A nanobody against a Bacteroides DUF3836 protein

A tyrosine on one of the target's strands met two loops of the starting nanobody at once, touching a leucine from CDR2 and an isoleucine from CDR3. It belonged to a site built mostly of strands and rich in tyrosines and lysines, on a DUF3836 domain-containing protein from Bacteroides.

Target sequence: YKVKEGKYLERHLQYNYTHDEKGRVSAKEILKWNQDNSRFEKQYCLNFSYTDNEVNVEYLAWNSKAGDYTNVKAKAVYQMNENGMNYMAYNWNEKNNSWNLVAEHNATNWNNALLANR

Starting nanobody: QVQLQESGGGLVQAGGSLTLSCAVSGLTLDIDGMGWFRQAPGKEREFVAAIHLILGLAYYTDSVKGRFTISRDNAKNTVFLQMNSLKPEDTAVYYCAADRALKIDDIKTLGGYDYWGQGTQVTVSS

Folding the sequences together gives this model.
């Protein structure tokens, strides 16, 4: 924890949104103000992709060596169907260069995680 | 500008259950992570559980796995901690935390969160 001007440094976040041709959010980029360099520095990006019944969200960390978002860390897949929504979540396994499924469930109406969905 | 309100704390016998809730108010746009930390008397504040609100991924400290469940209200930035099979060592002040730019690598750390609640006391008697 390093504080130069207290609360002001903690408030310097920048969000950049990109939209697809249908106006849906396709990326959310997060930058944090670096006081030492007097600039916003890239932190991570959430990438959204859409099919007819599926939303894919990927979390990608900024790779300063490559100068792009190549450090993929996690993703979630939301699939809509006639009975509700399926959800799968994955963490990236850097040892094996593969996705590990770490969460999965069917979200029908009226479960505990969705009690306020109306 | 962002306020966190914990509720649901109290006194419970060992083996009992409590549900904590944390609601975020104020400028709540883009809160993407929330978590629970606790502080027992004479100890440092420690990670309990967290959820990334966009990815839906939940994380737990080892001592609460299988007993505690973190969940969210899809309609609001509200997070719940269901605490089952409570033990005297779970006695602590429980703090809700939130962040607008939660890095996955920081999700279990105090420094990962900019916003904090006032805390709610949980006391588990034998």
């Amino acid at each position: 924890y390093k504080v130069k001007e207290g609360k002001y440094l903690e408030r310097h976040l920048q969000y950049n949104y990109t939209h697809d041709e249908k106006g849906r959010v396709s990326a959310k980029e997060i930058l944090k103000w670096n006081q030492d360099n007097s600039r916003f520095e890239k932190q991570y990006c959430l990438n959204f992709s859409y099919t007819d019944n599926e939303v894919n969200v990927e979390y990608l960390a900024w790779n300063s060596k490559a100068g792009d978002y190549t450090n993929v860390k996690a993703k979630a897949v939301y699939q809509m169907n006639e009975n509700g929504m399926n959800y799968m979540a994955y963490n990236w396994n850097e040892k094996n260069n593969s996705w590990n499924l770490v969460a999965e469930h069917n979200a029908t109406n009226w479960n505990n995680a969705l009690l306020a969905n109306r | 500008q962002v306020q966190l309100q914990e509720s649901g704390g109290g006194l419970v016998q060992a083996g009992g259950s409590l549900t904590l809730s944390c609601a975020v108010s104020g400028l709540t746009l883009d809160i993407d992570g929330m978590g629970w930390f606790r502080q027992a008397p004479g100890k440092e504040r420690e990670f309990v559980a967290a959820i990334h609100l966009i990815l839906g991924l939940a994380y737990y400290t080892d001592s609460v796995k299988g007993r505690f469940t973190i969940s969210r209200d899809n309609a609001k930035n509200t997070v719940f901690l269901q605490m089952n099979s409570l033990k005297p060592e779970d006695t602590a002040v429980y703090y809700c935390a939130a962040d607008r730019a939660l890095k996955i690598d920081d999700i279990k750390t105090l420094g990962g969160y900019d916003y904090w609640g006032q805390g709610t006391q949980v006391t588990v008697s034998s």

That tyrosine was the target's Tyr59. Numbering runs sequentially along each chain and follows no antibody scheme. All structures and outcomes here come from computation, and no affinity was measured. Each round mutated the reference, the best nanobody so far, and was judged against it.

Round 1 introduced R100P and K103D in CDR3, and predicted affinity stayed level. Arg100 had touched the target's Leu13 and made a backbone hydrogen bond to Tyr15, whereas proline lay against Tyr15 and made a backbone bond to Lys28. Asp103 kept the lysine's contact with the target's Tyr44 and added a hydrogen bond to Tyr59. Gains and losses elsewhere may have balanced out, and the reference was unchanged.

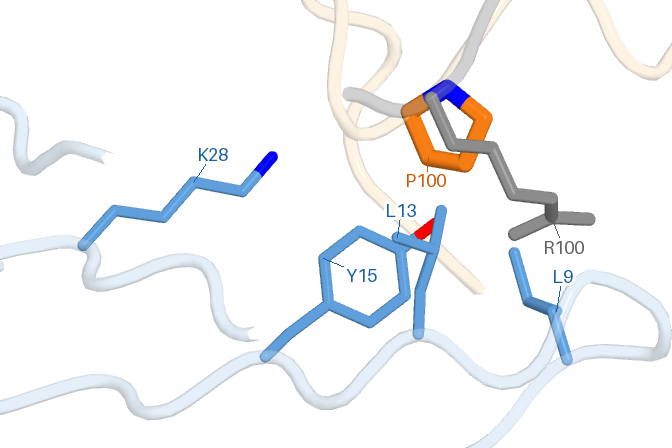
R100P with the target's Leu13, Tyr15 and Lys28; in the close-ups, old side chains are gray, new ones orange and target residues blue. Only one of the repeated predictions is pictured each time, with dashes for its possible hydrogen bonds; only those that persist from model to model count as bonds in the text.

Round 2 paired G56E with K103Q and gave a predicted loss. In CDR2, Gly56 had made a backbone hydrogen bond to the target's Tyr87, which glutamate merely rested against. Gln103 stayed on the target's Tyr44 and bonded to Gln43, while the nanobody shifted. The missing backbone bond may have mattered, but neither mutation was tested alone.

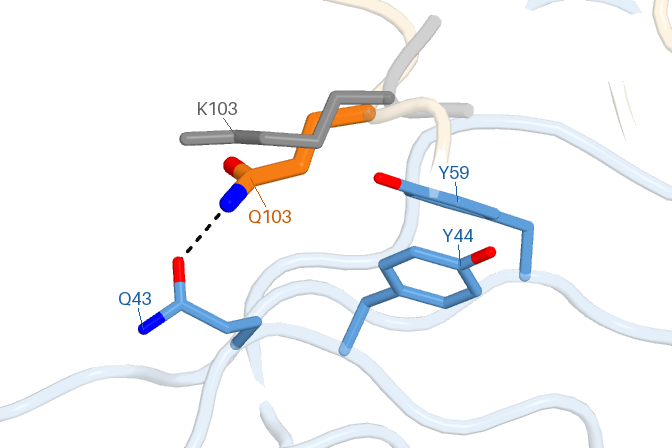
K103Q with the target's Gln43, Tyr44 and Tyr59.

In round 3, I104F scored below the reference. Ile104 had both packed against the target's Tyr59 and bonded to it through the backbone. Phenylalanine reached further, to Lys73 and Ala74, but lost that bond, suggesting that the ring displaced the CDR3 backbone.

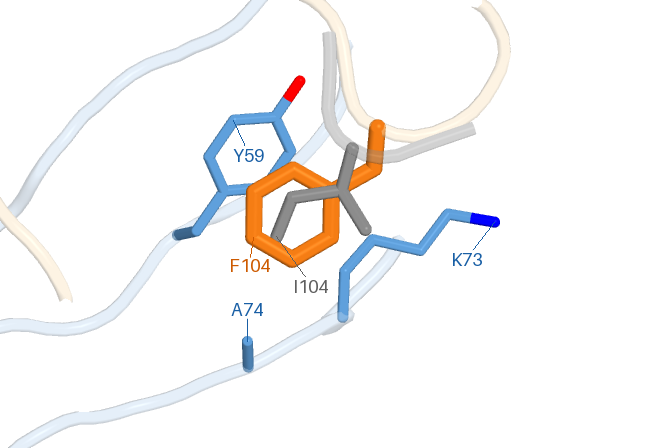
I104F with the target's Tyr59, Lys73 and Ala74.

Round 4 combined L55Y and L57N in CDR2, for a large predicted loss. Leu55 had nestled among the target's Val57, Tyr59 and Lys75, with a backbone bond to Tyr87, and Leu57 had covered Ala89. The variant could not be placed reliably. Added bulk at 55 or polarity at 57 could have spoiled this hydrophobic fit.

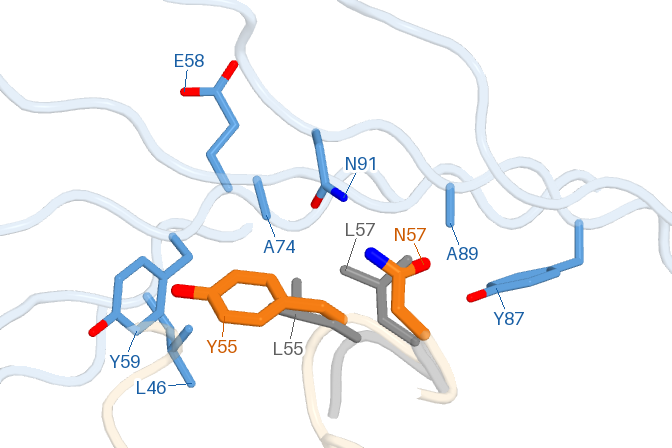
L55Y and L57N, overlaid on the earlier pose, with the target's Tyr59, Tyr87 and Ala89.

With L55I in round 5, predicted affinity was essentially unchanged. Isoleucine still touched the target's Val57 and Tyr59 but gave up Lys75 and the bond to Tyr87. As the nanobody shifted, its Leu57 reached the target's Tyr90 and Asn91, and its Asp99 paired with Lys32, perhaps compensating. Leucine was retained.

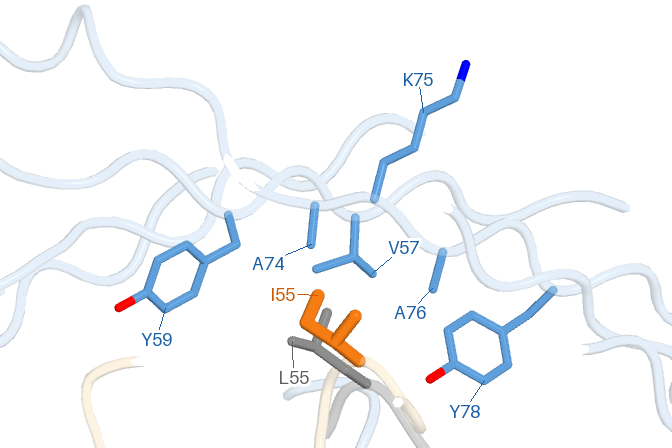
L55I with the target's Val57, Tyr59 and Lys75.

Round 6 brought I54S and A101R, and predicted affinity fell steeply. Ile54 in CDR2 had packed against the target's Leu46, with a backbone bond to Tyr78, while Ala101 in CDR3 had touched Leu13. No dependable pose emerged. Both mutations put polar groups at hydrophobic contacts, so either could have been responsible.

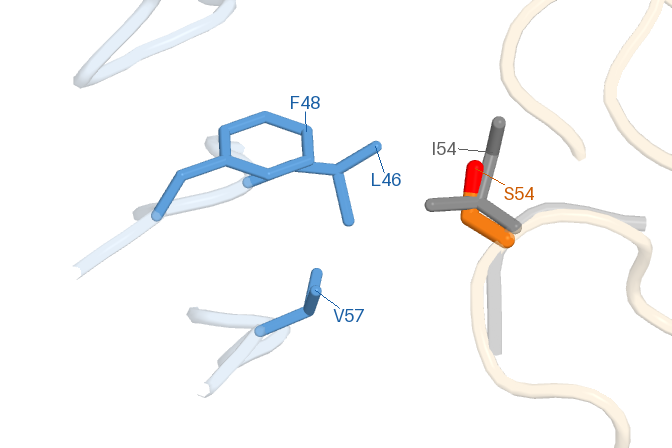
I54S, overlaid on the earlier pose, with the target's Leu46, Phe48 and Val57.

L55W, in round 7, scored far below the reference. The model could not settle on a binding arrangement. Because this mutation came alone, it suggested that the space among the target's Val57, Tyr59 and Lys75, which accepted leucine or isoleucine, was too tight for an indole ring.

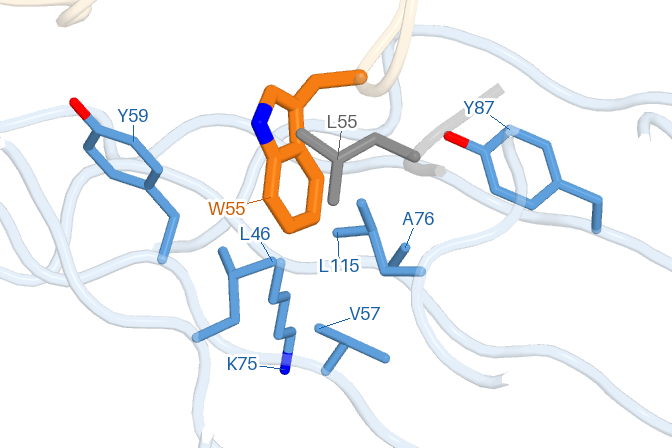
L55W with the target's Val57, Tyr59, Lys75 and Tyr87.

Round 8 made L55Q, L57F and L102K together and produced a large predicted loss. The two CDR2 leucines had supplied hydrophobic packing, whereas Leu102 in CDR3 had only grazed the target's Tyr44 and Tyr59. With placement uncertain, the effects of polarity, bulk and added charge could not be separated.

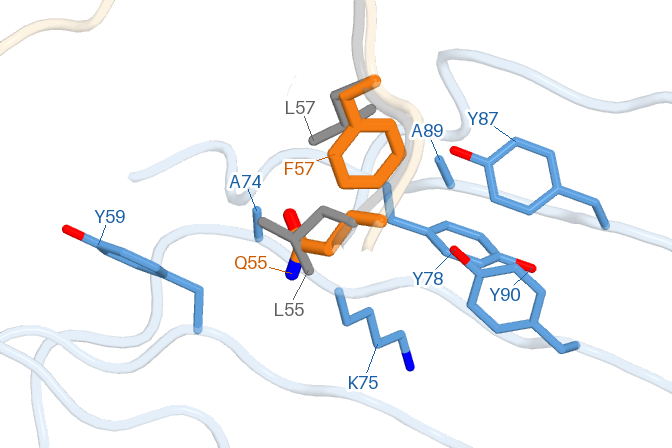
L55Q and L57F, overlaid on the earlier pose, with the target's Tyr59, Tyr87 and Ala89.

In round 9, D105I sharply decreased predicted affinity. Asp105 in CDR3 had only brushed the target's Lys73, so its contacts did little to explain why the variant lacked a credible pose. The carboxylate may have attracted that lysine or helped shape the loop.

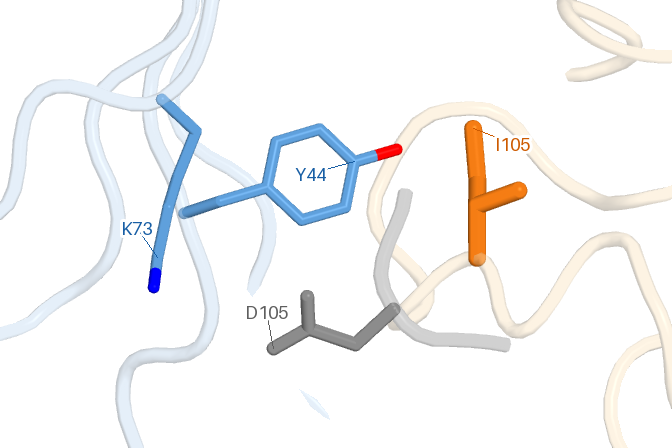
D105I, overlaid on the earlier pose, with the target's Tyr44 and Lys73.

Round 10 tried L102I, which gave a predicted gain and became the reference. Like leucine, isoleucine only skimmed the target's Tyr44 and Tyr59. The nanobody shifted, and its Asp30 left the target's Tyr15. These contacts did not explain the gain, though branching near the backbone may have favored a different CDR3 shape.

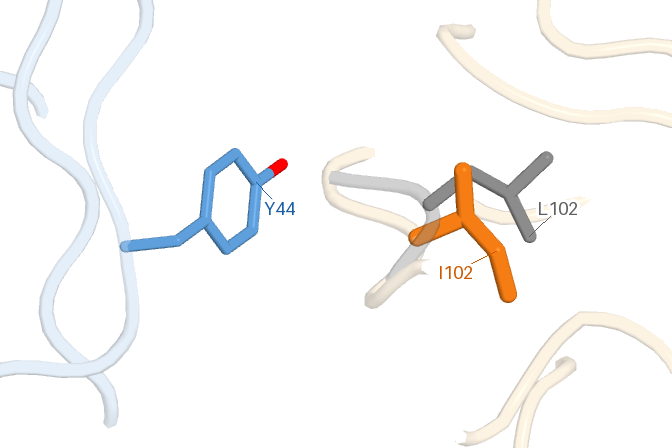
L102I with the target's Tyr44.

Round 11 joined G56D with D114N, and predicted affinity decreased. Asp56 kept the backbone bond to the target's Tyr87 and also pressed against it, while Asn114 in CDR3 lost a faint contact with Leu9, and the pose moved. Both acidic replacements of Gly56 had thus accompanied losses, with or without that bond, hinting that a side chain was unwelcome there. Each, however, came with a second mutation.

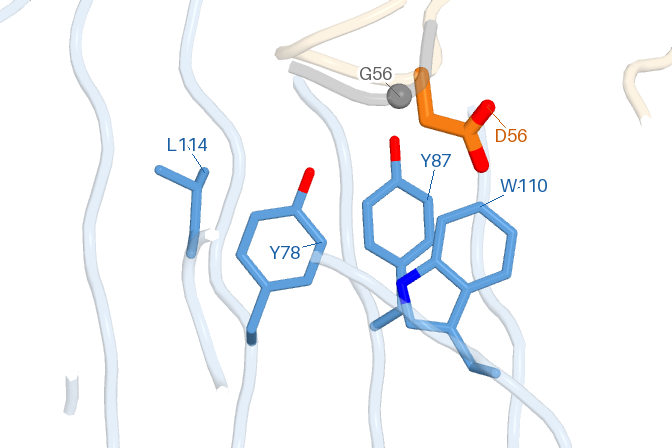
G56D with the target's Tyr78, Tyr87 and Trp110.

In round 12, R100K with I104F scored well below the reference, a large drop. Arg100 had been lying against the target's Glu10 and Leu13, and lysine moved to Tyr15, with a backbone bond to Lys28. Phe104 again forfeited the backbone bond to the target's Tyr59. The nanobody shifted, and its Asp105 lost a salt bridge that this reference made to Lys73. Phenylalanine probably contributed, given round 3, but lysine's share was unknown.

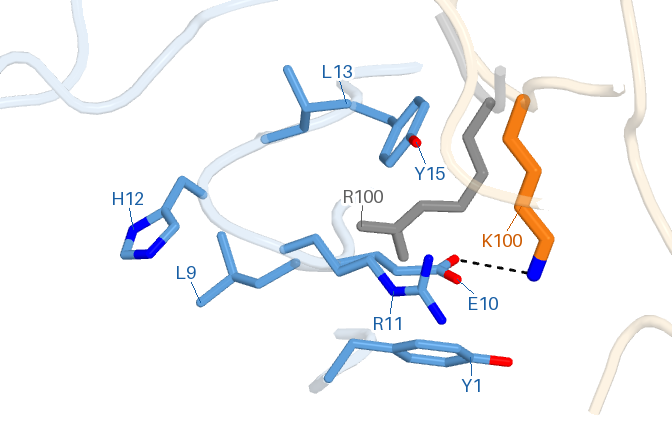
R100K with the target's Glu10, Leu13 and Tyr15.

D32S followed in round 13, with a large predicted loss. Asp32 in CDR1, originally hydrogen-bonded to the target's Tyr44, formed a salt bridge with Lys28 in the current reference. Serine, short and neutral, left no trustworthy pose, suggesting that this charge pair helped anchor the nanobody.

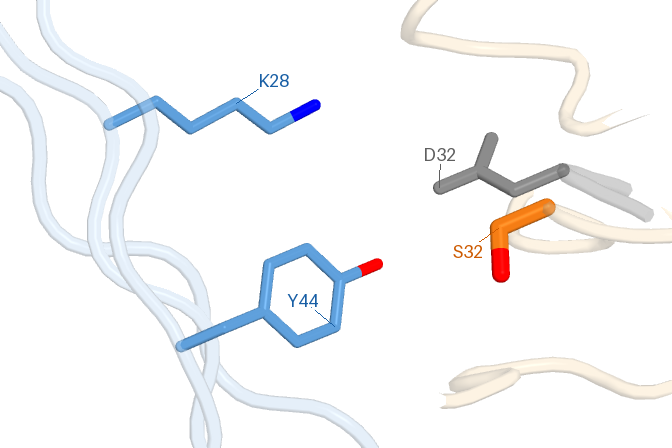
D32S with the target's Lys28 and Tyr44.

Round 14 combined R100D, K103D and I104L, and predicted affinity increased, making this the reference. Asp100 exchanged arginine's contacts for a salt bridge to the target's Lys2, packing and a hydrogen bond at Tyr15, and a backbone bond to Lys28. Asp103 stayed against Tyr44 and added a hydrogen bond to Tyr59, while Leu104 preserved the backbone bond to that tyrosine. In the shifted pose, the nanobody's Asp99 paired with the target's Arg11. Replacing two positive charges with negative ones plausibly suited this basic surface, but no single mutation could be credited, and K103D had also appeared in the level result of round 1.

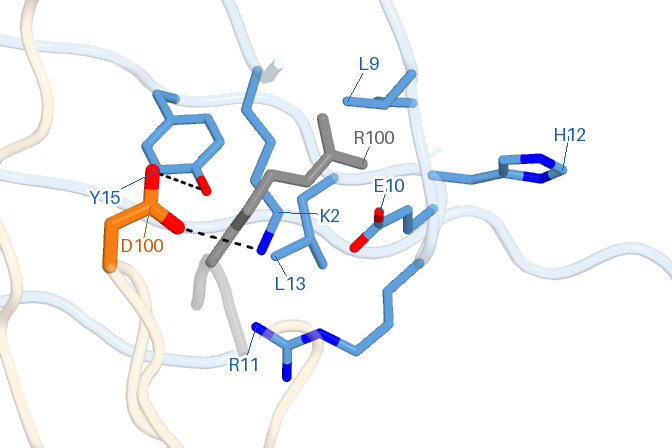
R100D with the target's Lys2, Arg11, Leu13 and Tyr15.

In round 15, D106E and L110R in CDR3 scored above the reference and were carried forward. Asp106 had made no lasting contact, but glutamate, one carbon longer, formed a salt bridge with the target's Lys32. Neither leucine nor arginine at 110 engaged the target consistently. The new bridge was the likelier explanation, although an indirect effect of Arg110 remained possible.

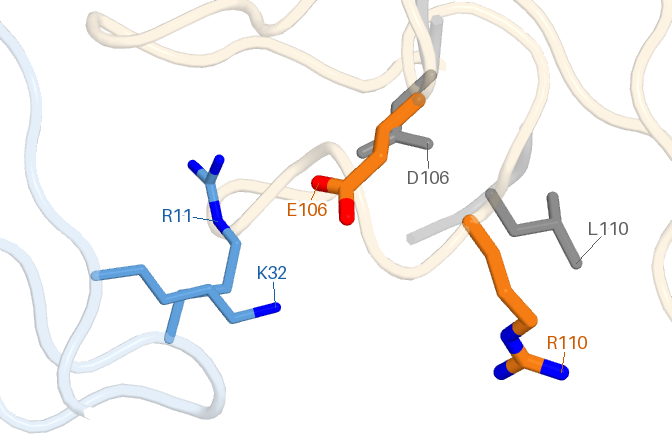
D106E and L110R with the target's Arg11 and Lys32.

Round 16 tested D32M, and predicted affinity dropped sharply. Methionine packed against the target's Lys28, Tyr44 and Leu46 but could not form the salt bridge. The nanobody's Asp100 and Ala101 also lost backbone bonds to the target's Lys28 and Arg11, and its Asn74 left Trp110. Together with D32S, this suggested that the position needed charge more than packing.

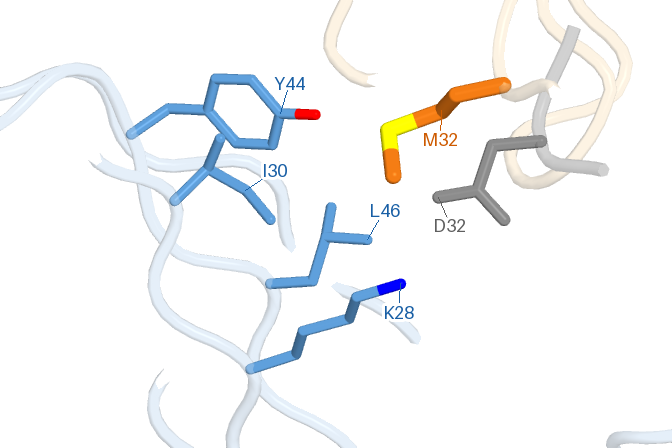
D32M with the target's Lys28, Tyr44 and Leu46.

The best design was that of round 15, carrying R100D, L102I, K103D, I104L, D106E and L110R. It scored far above the starting nanobody, with a confidently predicted interface.

Final nanobody: QVQLQESGGGLVQAGGSLTLSCAVSGLTLDIDGMGWFRQAPGKEREFVAAIHLILGLAYYTDSVKGRFTISRDNAKNTVFLQMNSLKPEDTAVYYCAADDAIDLDEIKTRGGYDYWGQGTQVTVSS

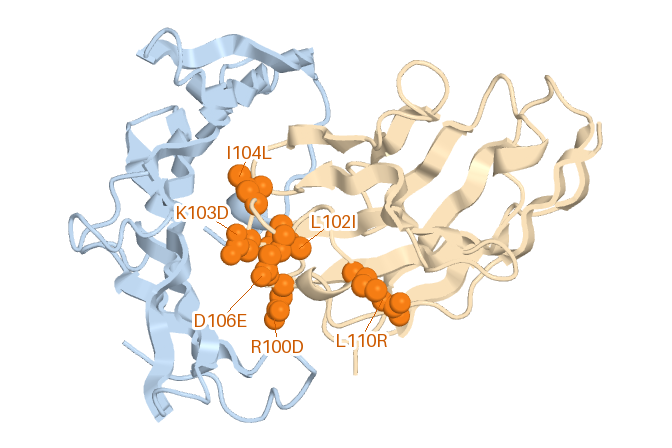
The final complex, with the target pale blue, the nanobody pale orange and side chains that differ from the start as orange spheres.

The predictions favored a binder with a compact hydrophobic CDR2. Its Ile54 lay against the target's Phe48, Val57 and Leu114, its Leu55 against Tyr59, Ala74 and Lys75, and its Leu57 against Ala89 and Asn91, with Gly56 bonding to Tyr87 through the backbone. In CDR3, they favored isoleucine at 102 and an aliphatic side chain at 104 that preserved the backbone bond to the target's Tyr59.

They also favored carboxylates facing the target's basic residues: Asp32 at Lys28, Asp99 and Asp114 at Arg11, and Glu106 at Lys32, with Asp100 and Asp103 hydrogen-bonded to the target's Tyr15 and Tyr59. The clearest things to avoid were neutral replacements for the binder's Asp32, isoleucine in place of Asp105, and tryptophan at 55 or phenylalanine at 104. Polar replacements for the CDR2 hydrophobes and acids at 56 also looked unfavorable, though they were only tried alongside other mutations.